# Side-chain swaps in a minibinder for an archaeal cyclophilin-like protein

The target is a cyclophilin TM1367-like domain-containing protein from Archaea, and the sequence used here may be a single domain of it.

Target sequence: MAGISRIPVRILLEGVGETAGELIRFWAPRTVEAVVKALPLEGKAALWPGEIYFPVSLRMGLEKAKAVVEAGTIAYWPQGSALCLFYAQTKPYSPVNPIGKITGSLEPLKKTGRGTIIKMEKTESSG

The site combines a helical stretch with neighbouring strands and loops. Facing it is a 65-residue minibinder with four helices.

Starting binder: SIFDEFANASDVEMLRKLVRRLGIDPARARRIERRFRYYEERGDREKEDEILETLMDRLLEKLRQ

Predicted complex (target, then binder):
Amino acid sequence: MAGISRIPVRILLEGVGETAGELIRFWAPRTVEAVVKALPLEGKAALWPGEIYFPVSLRMGLEKAKAVVEAGTIAYWPQGSALCLFYAQTKPYSPVNPIGKITGSLEPLKKTGRGTIIKMEKTESSG
Amino acid sequence: SIFDEFANASDVEMLRKLVRRLGIDPARARRIERRFRYYEERGDREKEDEILETLMDRLLEKLRQ
Repeated sequence: MAGISRIPVRILLEGVGETAGELIRFWAPRTVEAVVKALPLEGKAALWPGEIYFPVSLRMGLEKAKAVVEAGTIAYWPQGSALCLFYAQTKPYSPVNPIGKITGSLEPLKKTGRGTIIKMEKTESSG
Repeated sequence: SIFDEFANASDVEMLRKLVRRLGIDPARARRIERRFRYYEERGDREKEDEILETLMDRLLEKLRQ
């Protein structure tokens, strides 16, 4: 089910592969709008058990934050100013704002090493 | 931005704001909220999301016009 409030994205992991996701406006409207306006985003991967994350030049506070998230969650992490890509149910270091979900394979995320360039970009064909 | 209005709103608060912005009459608004709470109480996140998505998409479409 795709509508205006779900924004499809491509997630590229240089030298590893790619997967797909979608950002969901009604999960965290302010955070999602800020992320969507900043796309494309990229950074160097850091690792945490169950997730990879990369810093972004966004400074957002908590918004409907969760202490535990499910596999396949895309979230913004206020404390680290980072986007997080979860491949397992995880308790991140501190609460994160869920902003969307991975719709493709989680396997490329699991294979990603520290320092891999992660890129997120919109995949909408027209608006 | 329009999304500042929804910042830190709970799902029910967001639903109420969406219904108000869409001009949905009070009787219909109460029925929508009752349906949302029914799913919320049962933890049916997909059905909760369907309701919010429908309302949010309607508002965003209205604002594009």

The helical part of the site holds target R25, F26, W27, P29, R30 and E33. Strands supply target R6, I24 and K101, while loops supply target G3, I4, S5, L62, E63 and K64. Below, residues belong to the binder unless labelled as the target's.

Every structure and binding outcome here is a computational prediction, not a measurement. Each mutant is made from, and compared with, the parent sequence, meaning the best design up to that point.

## Mutant 1: F6→L and R58→A

F6, in helix 1, rests against target P29, while R58, in helix 4, has no lasting contact with the target. The two swaps bring a predicted gain, and both enter the parent sequence.

L6 still meets target P29, and A58 stays off the interface. Elsewhere, M56 reaches target R25 and R64 leaves target I4. These shifts offer no clear explanation, and neither swap can be credited alone.

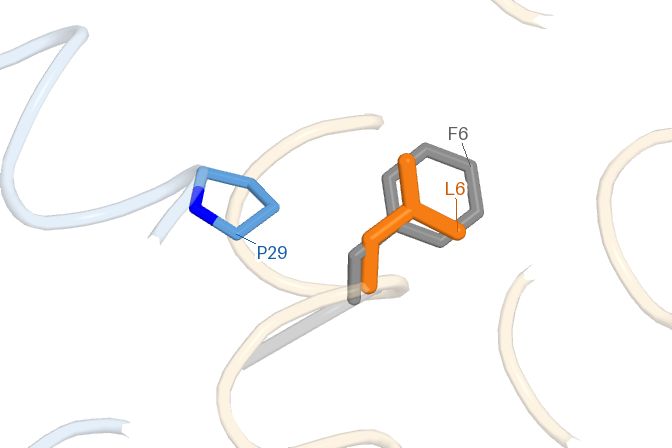
F6→L beside target P29, with the old side chain in gray, the new one in orange and the target residue in blue. In every panel, a dashed line is a polar contact in that particular model; the text counts only contacts that most of the models share.

## Mutant 2: E53→Y

E53, in helix 4, lies against target R6 and F26 and forms a salt bridge with the arginine. Tyrosine here is predicted to diminish binding greatly.

Y53 keeps both neighbours and adds target I24, but the salt bridge goes, as does the contact of M56 with target R25. Extra packing probably cannot replace the charge pairing.

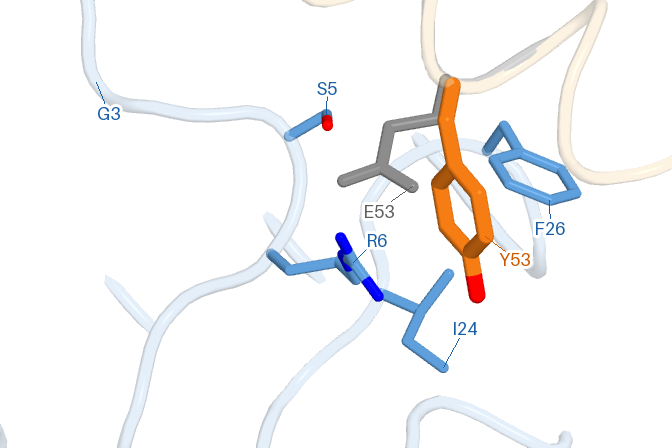
E53→Y with target G3, S5, R6, I24 and F26.

## Mutant 3: N8→M

From the loop after helix 1, N8 hydrogen-bonds to the backbone of target L62 and K64 and touches target E63. The predicted effect of methionine is negative.

M8 finds no steady partner. Its side chain cannot reproduce an amide's hydrogen bonds, which likely accounts for the loss.

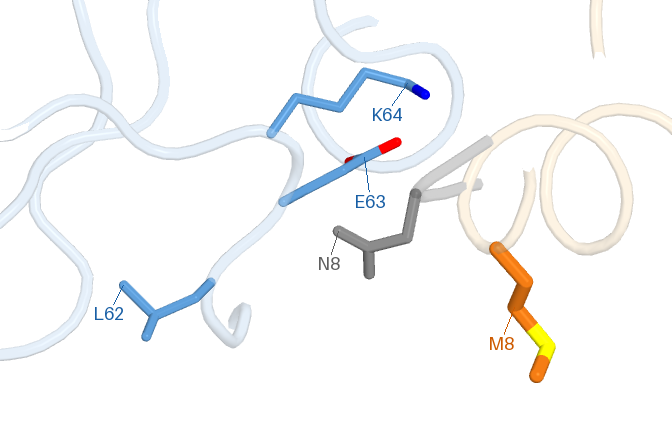
N8→M beside target L62, E63 and K64.

## Mutant 4: F3→E, D4→Y, E53→I and L60→M

In helix 1, F3 covers target R25, P29 and E33, and D4 pairs with target R30. In helix 4, E53 pairs with target R6, and L60 touches target I4 and S5. With all four swapped, predicted affinity decreases sharply.

E3 gains a salt bridge to target R25 but sits near the like-charged target E33. Y4 and I53 retain packing without their salt bridges, M60 touches only target I4, and L6 and M14 leave target P29. Any of these changes could contribute.

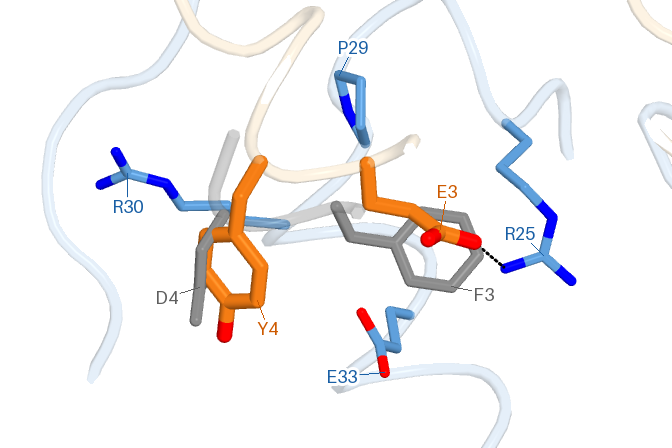
F3→E and D4→Y with target R25, P29, R30 and E33.

## Mutant 5: R45→Q, D49→L, L52→A and E61→K

All four positions lie in helix 4. R45 grazes target W27, to which D49 hydrogen-bonds. D49 and L52 both touch target F26, and E61 brushes target I4. The combination is predicted to boost binding, so all four swaps carry forward.

L49 lies across target I24, F26 and W27, a nonpolar patch that plausibly suits leucine. Q45 touches target W27 and hydrogen-bonds to target K101. A52 still meets target F26, now joined by D11 and F36, while K61 remains peripheral. This mutant alone cannot separate the contributions.

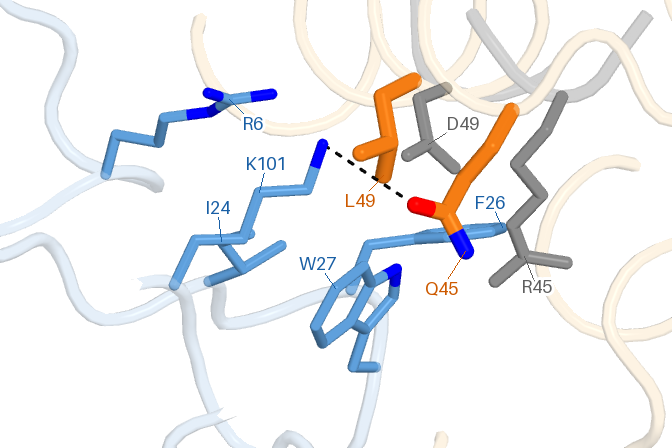
D49→L and R45→Q with target R6, I24, F26, W27 and K101.

## Mutant 6: F3→R, L49→M, M56→Q and D57→L

F3 lies on target R25, P29 and E33, and L49 on the nonpolar patch. Further along helix 4, M56 touches target S5, R25 and F26, and D57 hydrogen-bonds to target S5. The swaps cause a large predicted loss.

No reliable bound arrangement emerges, so new contacts are unknown. Making two hydrophobic contact residues polar while removing a hydrogen-bonding side chain may simply disturb too much.

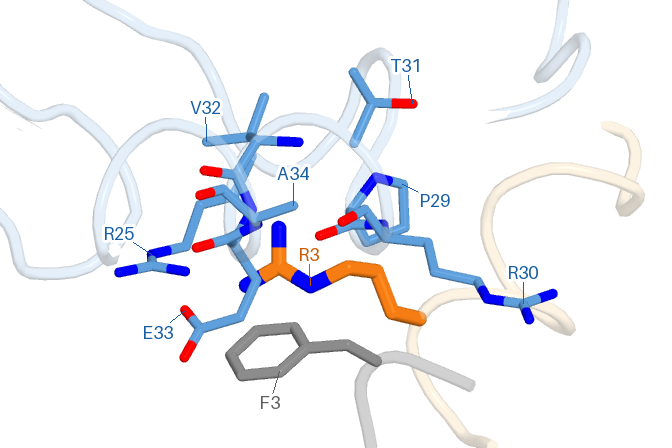
F3→R overlaid on the parent's pose, near target R25, P29, R30 and E33.

## Mutant 7: M14→Q, Q45→D, E48→V and L49→S

M14, in helix 2, touches target F26, P29 and K64. Q45 engages target W27 and K101, L49 covers the nonpolar patch, and nearby E48 has no regular target partner. The predicted effect is strongly negative.

Q14 keeps only target F26, S49 makes just a hydrogen bond to target W27, and neither D45 nor V48 holds a contact. Reduced packing at several positions is the likely cause.

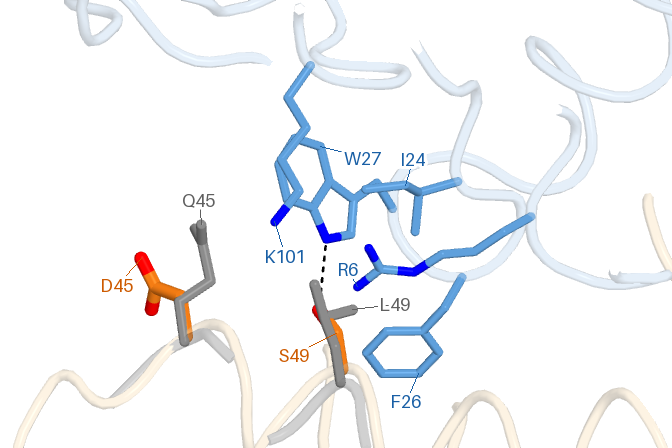
L49→S and Q45→D with target R6, I24, F26, W27 and K101.

## Mutant 8: L49→D

This swap restores the starting aspartate where L49 spans target I24, F26 and W27. Predicted affinity decreases steeply.

D49 touches and hydrogen-bonds to target W27 but misses the other two, and Q45 no longer leans on that tryptophan. As a single swap, this supports a role for leucine in mutant 5: covering the patch appears to be worth more than one hydrogen bond.

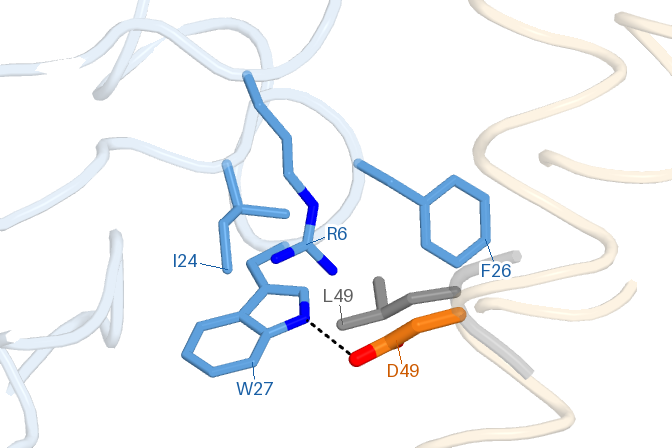
L49→D with target R6, I24, F26 and W27.

## Mutant 9: A52→L

A52, which sits against target F26, returns to the starting leucine. The result is a large predicted loss.

L52 touches the same ring, but helix 1 contacts rearrange. F3 and L6 gain target F26 while leaving target E33 and P29 respectively, and D4 loses its salt bridge to target R30. The extra bulk may change how the binder seats itself.

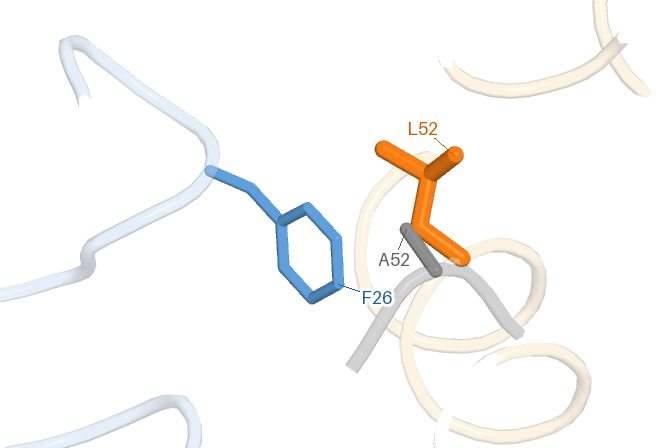
A52→L beside target F26.

## Mutant 10: N8→Q and L49→W

In the current parent sequence, N8 only skims target L62, E63 and K64, while L49 covers the nonpolar patch. Together the swaps are predicted to diminish binding severely.

The binder cannot be placed with confidence. Tryptophan may be too large for the patch, although the loop swap could also matter.

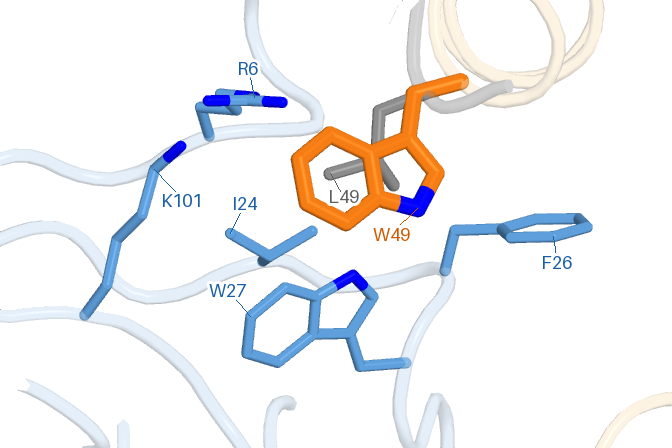
L49→W with target R6, I24, F26, W27 and K101.

## Mutant 11: L49→V, E53→W, K61→E and R64→E

L49 occupies the nonpolar patch, and E53 touches target S5 and pairs with target R6. Near the end of helix 4, K61 grazes target I4 and R64 rests on it. Swapping all four has a strongly negative predicted effect.

The modelled complex is too uncertain to read contacts from. A shorter side chain at 49 and the missing charge at 53 are plausible causes.

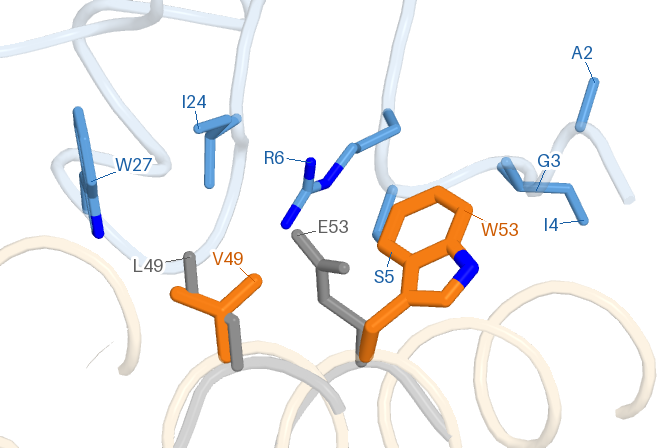
E53→W and L49→V overlaid on the parent's pose, near target S5, R6, I24 and W27.

## Mutant 12: M14→Q and Q45→D

Two swaps from mutant 7 recur, replacing M14 on target F26, P29 and K64, and Q45 on target W27 and K101. Predicted affinity again decreases greatly.

No dependable pose results. The pair is thus damaging even with L49 intact, perhaps through lost packing around the target's two aromatic rings, though each swap's share is unknown.

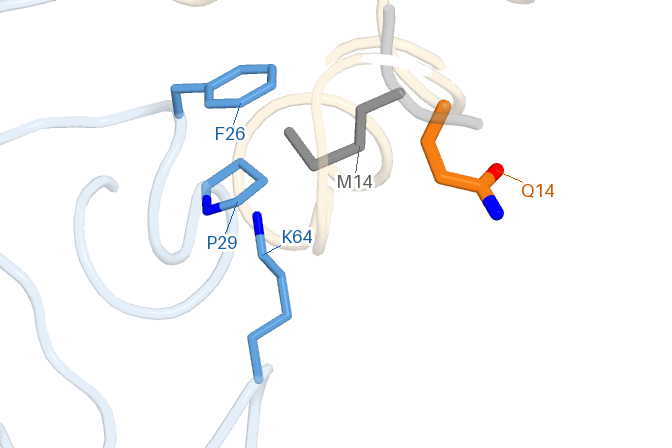
M14→Q overlaid on the parent's pose, near target F26, P29 and K64.

## Mutant 13: L60→V

L60 leans on target I4 from helix 4. Changing it to valine brings a large predicted loss.

V60 touches the same residue, so the contacts do not explain the result. Valine's shorter, β-branched shape may fit less well, and it generally favors helices less than leucine does.

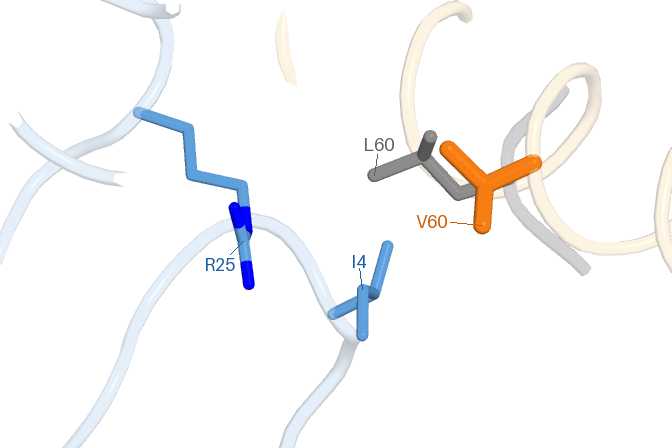
L60→V with target I4 and R25.

## Mutant 14: L49→E and R64→Q

L49 covers target I24, F26 and W27, while R64 touches target I4 close to the like-charged target R25. This pair is predicted to diminish binding sharply.

E49 forms a salt bridge with target R6, hydrogen-bonds to target W27 and keeps target F26, but loses target I24. Q64 hardly reaches target I4. In line with mutant 8, new polar bonds probably fail to repay the cost of placing a charge on the patch, though Q64 may contribute too.

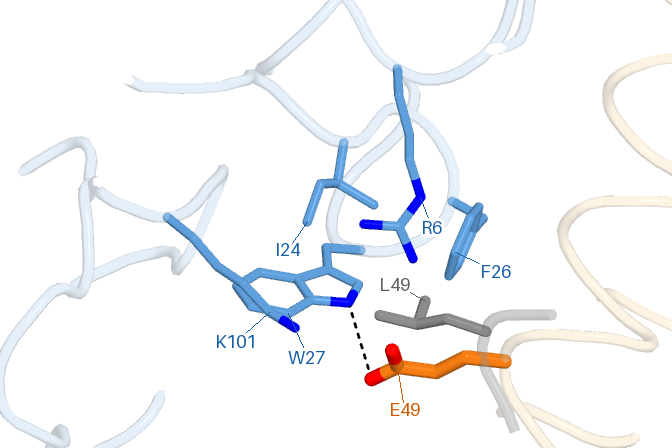
L49→E with target R6, I24, F26, W27 and K101.

## Mutant 15: R64→W

Here R64, resting on target I4 near target R25, is swapped alone. Predicted affinity increases, and W64 joins the parent sequence.

Tryptophan retains the contact with target I4, and K61 now settles against that residue too. The likely benefit is relief of charge repulsion, combined with a broad nonpolar face for the isoleucine.

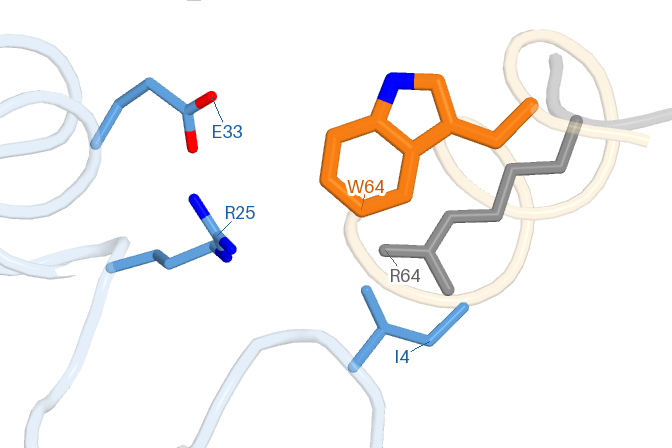
R64→W with target I4, R25 and E33.

## Mutant 16: D57→Y

D57 touches target G3 and hydrogen-bonds to the backbone of target I4 and S5, as well as to the serine's side chain. Tyrosine gives a predicted loss.

Y57 lies against target M1 and I4 and keeps only a backbone hydrogen bond to target S5, while W64 leaves target I4. A compact carboxylate seems better suited to holding this loop.

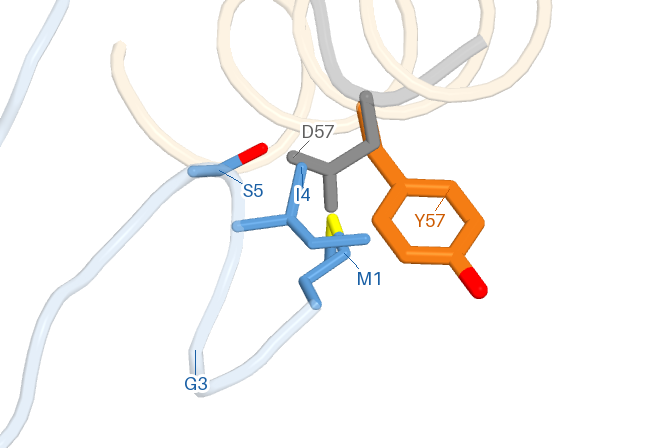
D57→Y with target M1, G3, I4 and S5.

## Mutant 17: L60→M

L60, still against target I4, becomes methionine, this time without the other swaps of mutant 4. The predicted effect is strongly negative.

M60 keeps that contact, and only the distant contact of L18 with target F26 disappears, which explains little. Since valine also fares poorly, the position may depend on leucine's particular shape.

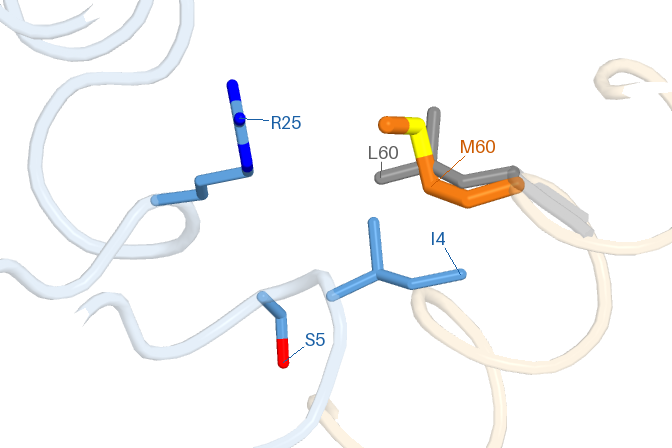
L60→M with target I4, S5 and R25.

## The resulting design

The best design overall is mutant 15, which carries F6→L, R45→Q, D49→L, L52→A, R58→A, E61→K and R64→W. It shows a large predicted gain over the start, and its interface is modelled with confidence.

Final binder: SIFDELANASDVEMLRKLVRRLGIDPARARRIERRFRYYEERGDQEKELEIAETLMDALLKKLWQ

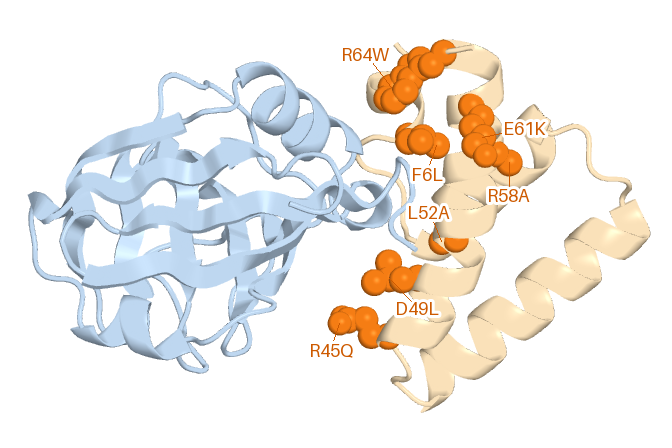
The whole final complex, with the target in pale blue, the binder in pale orange and side chains that differ from the start as orange spheres.

## What this target wants from a binder

The predictions favor a closely fitted, largely nonpolar centre around target F26. Single swaps support leucine at binder position 49, spanning target I24, F26 and W27, and a small alanine at 52. M14, L18, F36 and M56 also surround the phenylalanine, though their individual contributions are untested. At target I4, the favored partners are leucine at 60 and tryptophan at 64, while F3 and L6 cover target P29.

Around these contacts, the predictions favor matched polar groups: glutamate at 53 for target R6, and aspartate at 57 for the loop at target I4 and S5. Asparagine is preferred to methionine at 8. The final model also pairs D4 with target R30, D11 with target K64, and E46 with target R6 and K101.

The predictions argue against an acidic residue at 49, extra bulk at 52, tyrosine at 53 or 57, arginine at 64 beside target R25, and M14→Q combined with Q45→D. Hydrophobic character alone appears insufficient, since even valine or methionine at 60 brings a large predicted loss.